Mutating a minibinder against a HicA family toxin

The surface this binder covers is made of beta strands, an adjoining helix and nearby loops, with arginines and lysines scattered among nonpolar side chains. It belongs to a type II toxin-antitoxin system HicA family toxin from a Dehalococcoidia bacterium. All structures and binding changes described here are a computational model's predictions, not experimental observations.

Target sequence: MNENRRLRVPNSKLLARLKNSQRNVSYRELRSLLESYGFVLSRSRGSHRVFGYPGSPIKLTVVESDEVRPVYVRTAIQKIEEAVSLR

Starting binder, a helical design of 71 residues: NKKKKKEEILDKVIEANDLISYLDDDSADEFFEKIAAVPDKFFDDEEDDEEEAEEVEQELEEIIEEIKKAL

Each mutant is compared with the parent sequence, meaning the best design so far. Mutations are always in the binder, and they carry forward only when the mutant is favored.

What happens when D26Q and I35M are made together?

Result: The calculation is indifferent, and the parent sequence stays. In the binder's second helix, D26 only grazes target R45, and Q26 has no lasting contact. I35 brushes target Y72, whereas M35 makes a backbone hydrogen bond to target R69. Binder A36 loses its own such bond, so the exchange may cancel out.

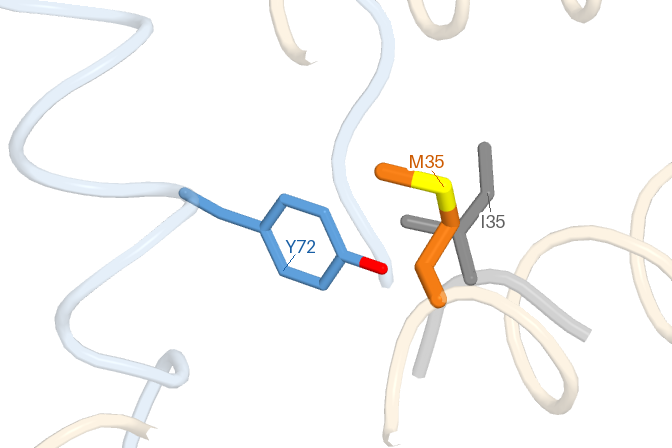
I35M is shown beside target Y72, with the old side chain gray, the new one orange and target residues blue. In every panel, a dashed line is a polar contact in that particular model; the text counts only contacts that most of the models share.

How does a mutant with V38Y and F43W fare?

Result: It is disfavored by the calculation. In the parent's second helix, V38 makes a backbone hydrogen bond to target R69, and F43 rests against target V71 and R74. The mutant cannot be placed reliably on the target. The larger rings may not fit, but neither can be blamed individually.

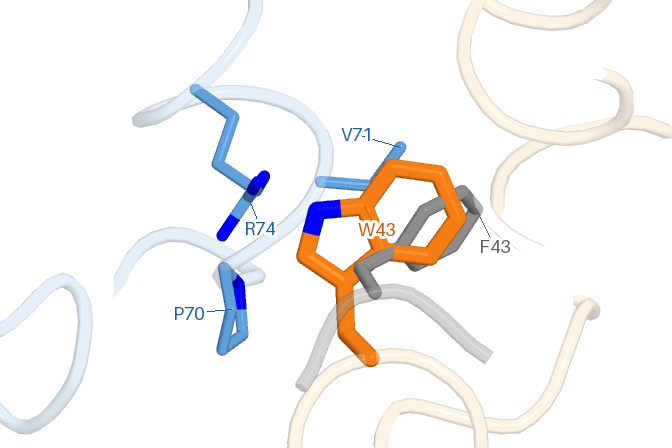
F43W is shown with target P70, V71 and R74, the mutant overlaid on the parent's pose.

What does N17W do in the first helix?

Result: The calculation disfavors it. Binder N17 hydrogen bonds to the backbone of target T61 and lies against target T61 and T75. The model finds no trustworthy arrangement for the mutant. A small amide suits an exposed strand backbone, and a bulky indole probably cannot reproduce that geometry.

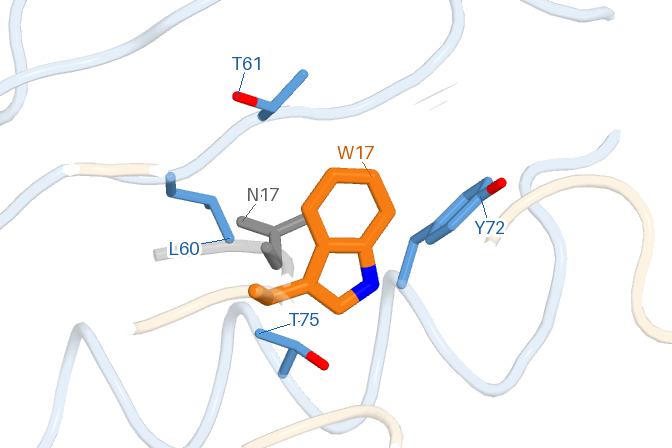
N17W is shown among target L60, T61, Y72 and T75.

What follows from pairing I35V with F43Y?

Result: The pair is neither favored nor disfavored, and is not kept. Binder position 35 still only skims target Y72. Y43 stays against target R74 and hydrogen bonds to it, but gives up the contact F43 has with target V71. Binder P39 picks up V71 while binder N17, A36 and D40 lose contacts, suggesting that gains and losses balance.

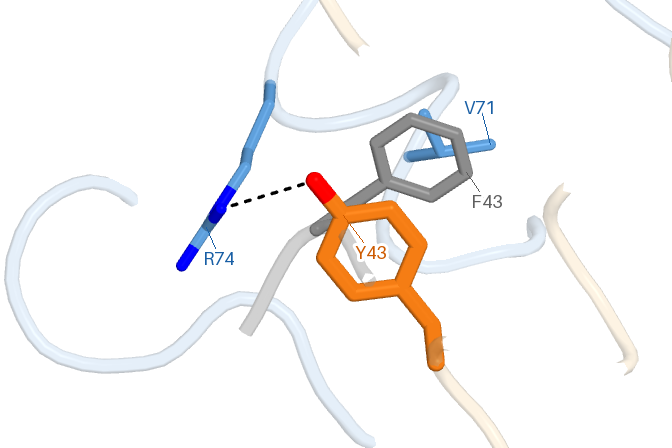
F43Y is shown with target V71 and R74, the parent overlaid on the mutant's pose.

And what about I35V alone?

Result: The calculation has no real preference, so I35 remains. Valine sits more closely on target Y72 than isoleucine does, without a predicted benefit. This position seems to tolerate modest changes in nonpolar shape.

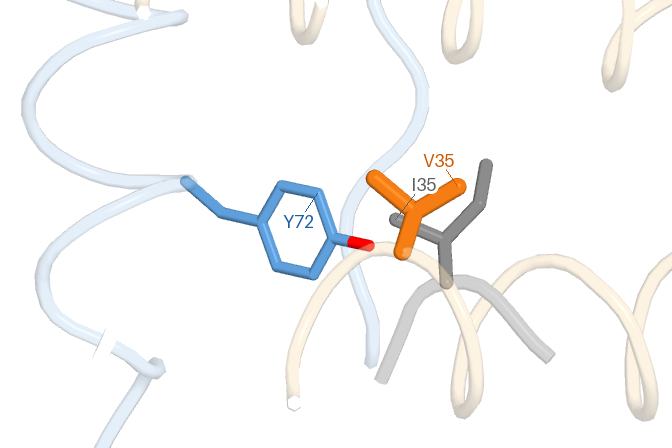
I35V is shown next to target Y72.

How do S21E and A37D affect the design?

Result: This mutant is favored by the calculation and becomes the parent sequence. In the first helix, S21 lies against target K59, whereas E21 reaches target V50 and hydrogen bonds to target T61. In the second, A37 has no stable partner, but D37 forms a salt bridge with target R69, as binder E33 now does too. Some contacts disappear, including the bridge from binder D18 to target K79. Added acids plausibly suit this basic surface, though the two contributions cannot be separated.

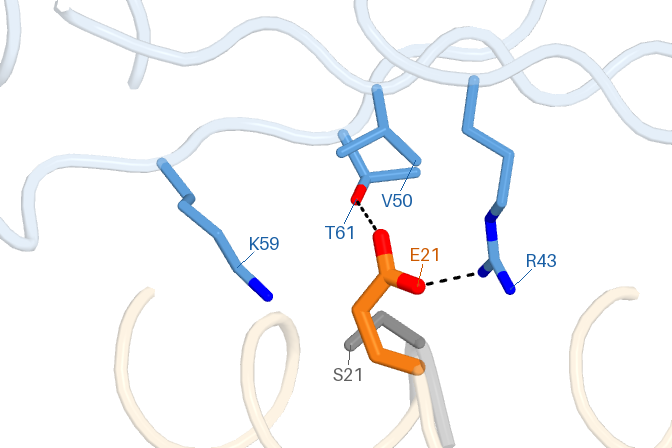
S21E is shown with target R43, V50, K59 and T61, the parent overlaid on the mutant's pose.

What is the effect of E7Q?

Result: The calculation favors it, and it is carried forward. E7, early in the first helix, makes no persistent contact, while Q7 hydrogen bonds to target Q78. An amide can both donate and accept hydrogen bonds, which may make it a better partner for glutamine. Binder D18 also regains its bridge to target K79, and binder I35 settles against target Y72.

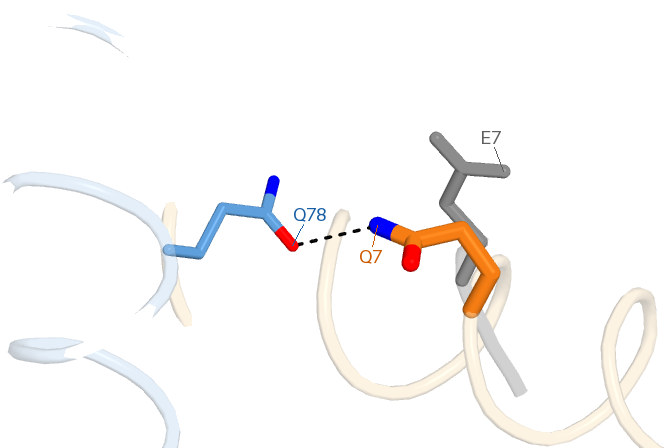
E7Q is shown beside target Q78.

Where does the combination of L10V and L23P lead?

Result: It is strongly disfavored. In the parent, L10 of the first helix leans on target R74 and Q78, and L23, in the following loop, lightly touches target R45. The mutant has no dependable modelled placement. Valine may be too short and proline may distort the loop, but either explanation is an inference.

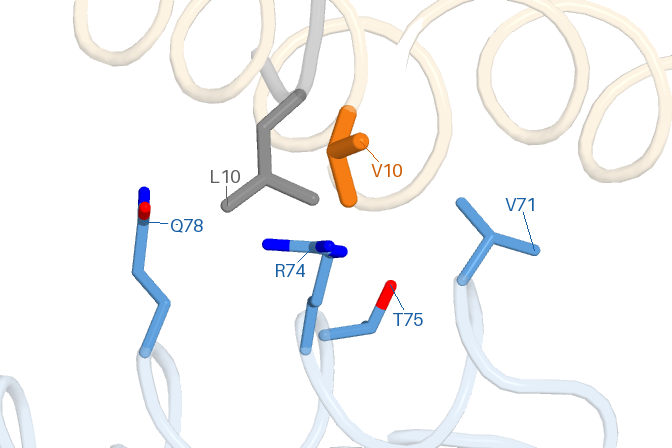
L10V is shown with target V71, R74, T75 and Q78, the mutant overlaid on the parent's pose.

How does D11N compare with the parent sequence?

Result: D11N is favored by the calculation and is retained. Both side chains at this first-helix position merely graze target Q78, and binder L10 loses its packing against that residue. The contacts do not explain the gain.

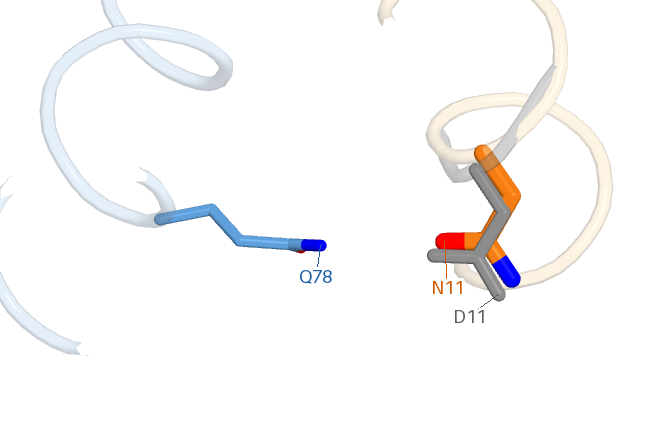
D11N is shown near target Q78.

What comes of N17E together with D29Q?

Result: The calculation strongly disfavors the pair. E17 lies against target Y72 and lacks the hydrogen bond from N17 to the target T61 backbone. In the second helix, Q29 trades the hydrogen bond between D29 and target H48 for glancing contacts with target S47, H48 and V63. Both longer side chains appear to miss the original partners, and new contacts elsewhere, including a bridge from binder D40 to target R74, do not compensate.

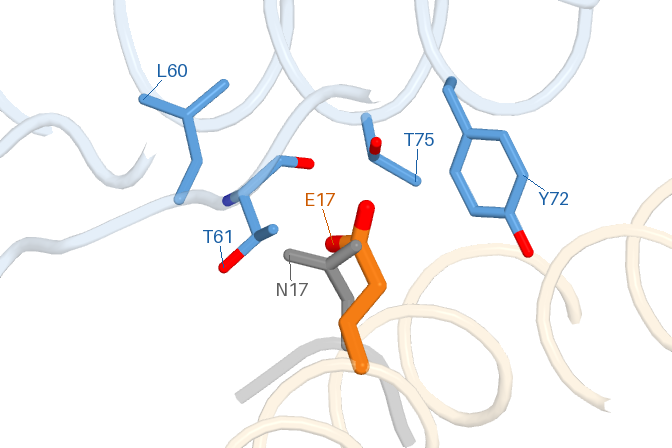
N17E is shown among target L60, T61, Y72 and T75.

What does F32S do in the second helix?

Result: It is disfavored by the calculation. The F32 ring covers target T61, V62, V63 and Y72. Serine keeps the backbone hydrogen bond to Y72 and adds a bond to target H48, but leaves that patch uncovered. Binder Q7, N17 and D18 also lose polar links, suggesting that the ring helps seat the first helix too.

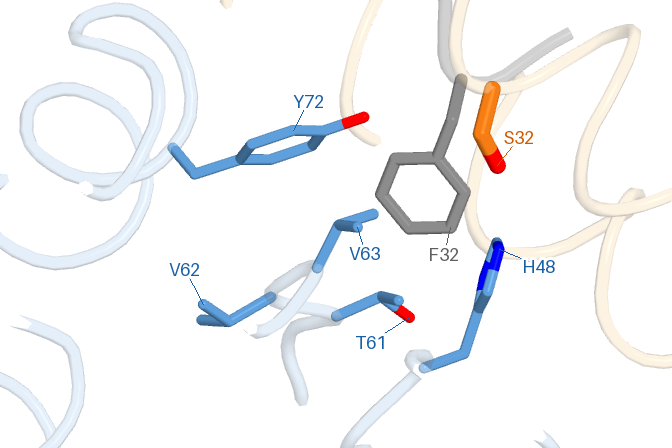
F32S is shown with target H48, T61, V62, V63 and Y72.

How does F32W fare at the same position?

Result: This mutant is disfavored as well. Tryptophan keeps the contacts of phenylalanine, and binder I14 gains one with target K79. However, binder N17 comes away from target T61, and binder D18 loses its bridge to K79. The larger ring may shift the neighboring helix out of position.

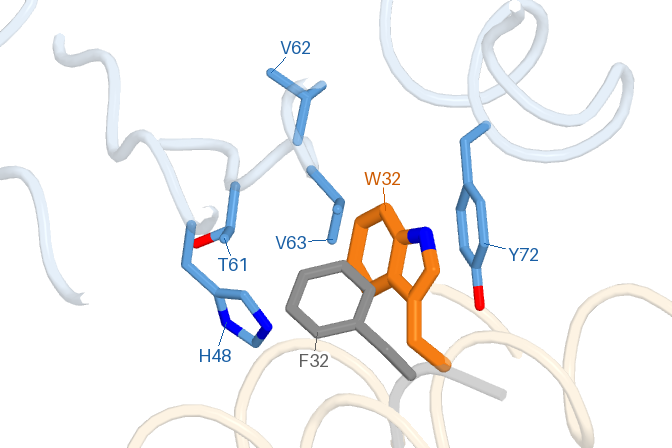
F32W is shown with target H48, T61, V62, V63 and Y72.

What is the outcome of L10F?

Result: L10F is strongly disfavored by the calculation. Phenylalanine rests on target R74 just as leucine does, but farther along the helix binder I14 loses packing with target T75, N17 loses packing with target T61, and D18 loses its bridge to target K79. The rigid ring may be levering the helix away.

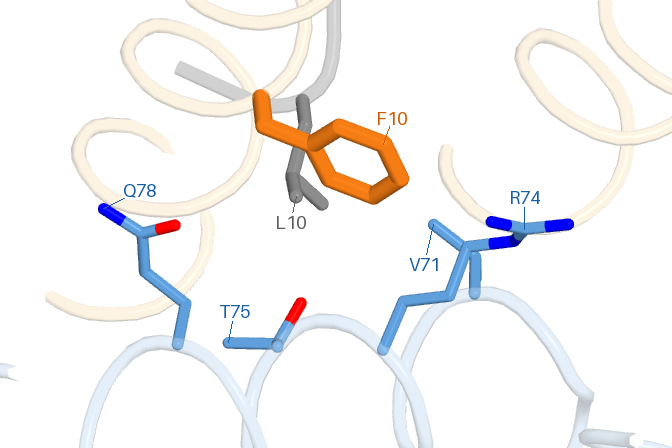
L10F is shown among target V71, R74, T75 and Q78.

What happens with P39A and D40Y?

Result: The calculation favors this mutant, making it the parent sequence. Locally, the second helix loses contact: A39 only brushes target V71, where P39 sits firmly, and Y40 only brushes target R69, with which D40 forms a salt bridge. Elsewhere, binder D18 and E21 engage target K59, and binder A36 makes a backbone hydrogen bond to R69. Removing proline might relax the helix, but neither mutation is tested alone.

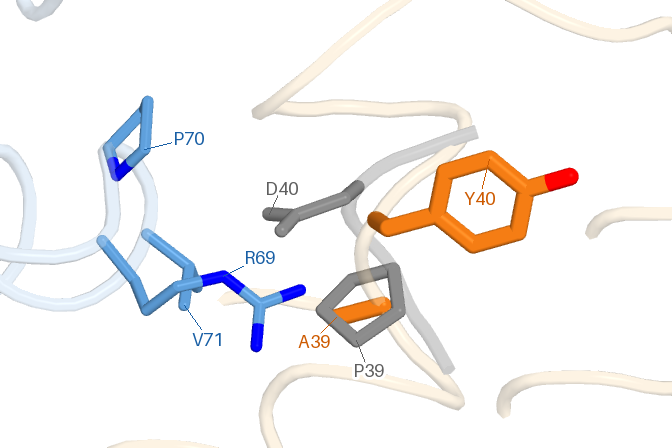
D40Y and P39A are shown with target R69, P70 and V71.

How does a mutant carrying N17F and A70L compare?

Result: It is strongly disfavored. F17 has no side-chain group to hydrogen bond with the target T61 backbone, and it scarcely reaches target T75. Binder V13, D18 and E21 lose contacts too, although new polar links form, including one from binder D29 to target R45. Binder position 70, in the third helix, has no regular target contact before or after, making N17F the likelier cause.

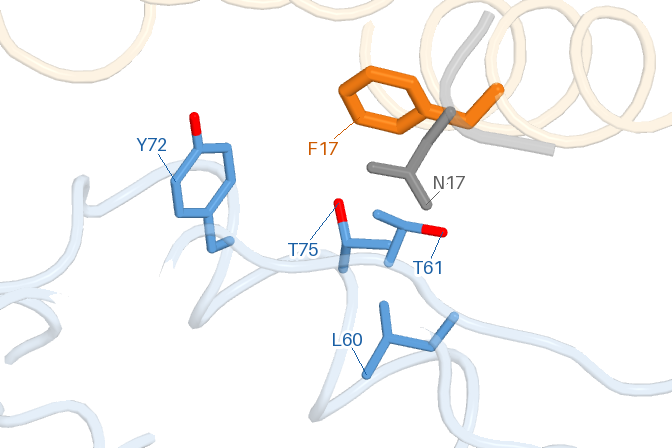
N17F is shown among target L60, T61, Y72 and T75.

What if N17F is paired with E30Y instead?

Result: Again the calculation strongly disfavors the mutant. Neither E30 nor Y30, in the second helix, holds a target contact. The bond from position 17 to target T61 vanishes, the same neighbors lose contacts, and binder K6 approaches the like-charged target R74. The repeated pattern points to N17F, without isolating it.

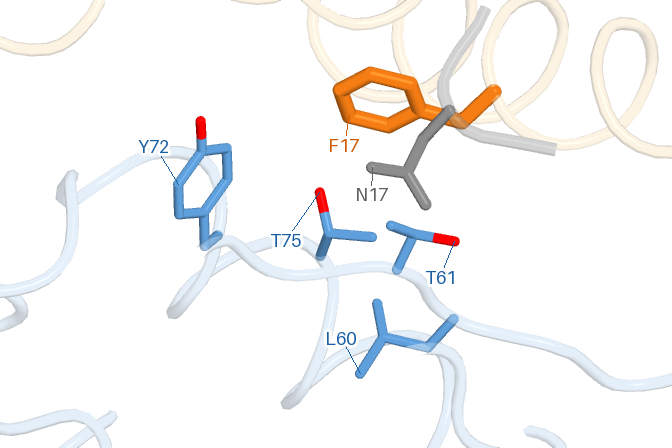
N17F is shown in this mutant with target L60, T61, Y72 and T75.

What do Y40D and E59I do together?

Result: They are favored by the calculation, and both are kept. Where Y40 hardly meets target R69, the restored aspartate forms a salt bridge with it, nestles against target P70 and V71, and hydrogen bonds to the V71 backbone. A small acid should suit this spot at the start of a target helix, where backbone NH groups are exposed. Binder A39 now sits on V71, and binder D44 bridges to target R23. Binder position 59, in the third helix, has no sustained target contact either way, though an indirect contribution cannot be excluded.

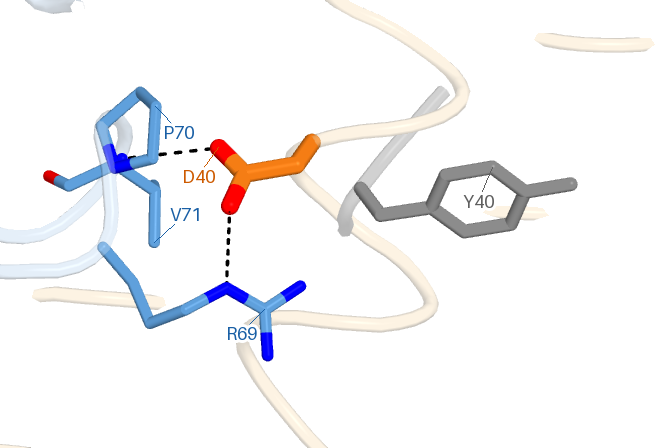
Y40D is shown with target R69, P70 and V71.

This last mutant is the best design overall. It differs from the start by E7Q, D11N, S21E, A37D, P39A and E59I. The calculation strongly favors it over the starting binder and predicts its interface with confidence.

Final sequence: NKKKKKQEILNKVIEANDLIEYLDDDSADEFFEKIADVADKFFDDEEDDEEEAEEVEQILEEIIEEIKKAL

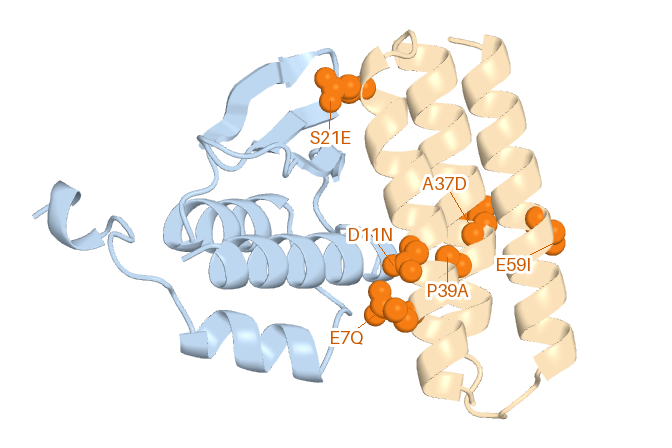
The final complex is shown with the target pale blue, the binder pale orange and the side chains that differ from the start as orange spheres.

The predictions favor a binder with a closely sized center. Binder position 32 calls for phenylalanine over target H48, T61, V62, V63 and Y72, and position 17 for a small amide that can bond to the target T61 backbone. Leucine at binder position 10 fits against target R74 and Q78, while binder V13, I14 and F43 add nonpolar packing along the same target helix. Position 35 is more forgiving.

Around that center, the favored designs place acids opposite the target's basic residues: binder E33, D37 and D40 at target R69, E21 at target R43 and K59, D25 at target R45, D18 at target K79, and D44 at target R23. Near the uncharged target Q78, neutral amides are preferred to acids at binder positions 7 and 11. The predictions argue against aromatic residues at positions 10 and 17, and against either serine or tryptophan at 32. Evidence from paired mutations alone also counsels against lengthening the side chains at 17 and 29, enlarging those at 38 and 43, or combining valine at 10 with proline at 23.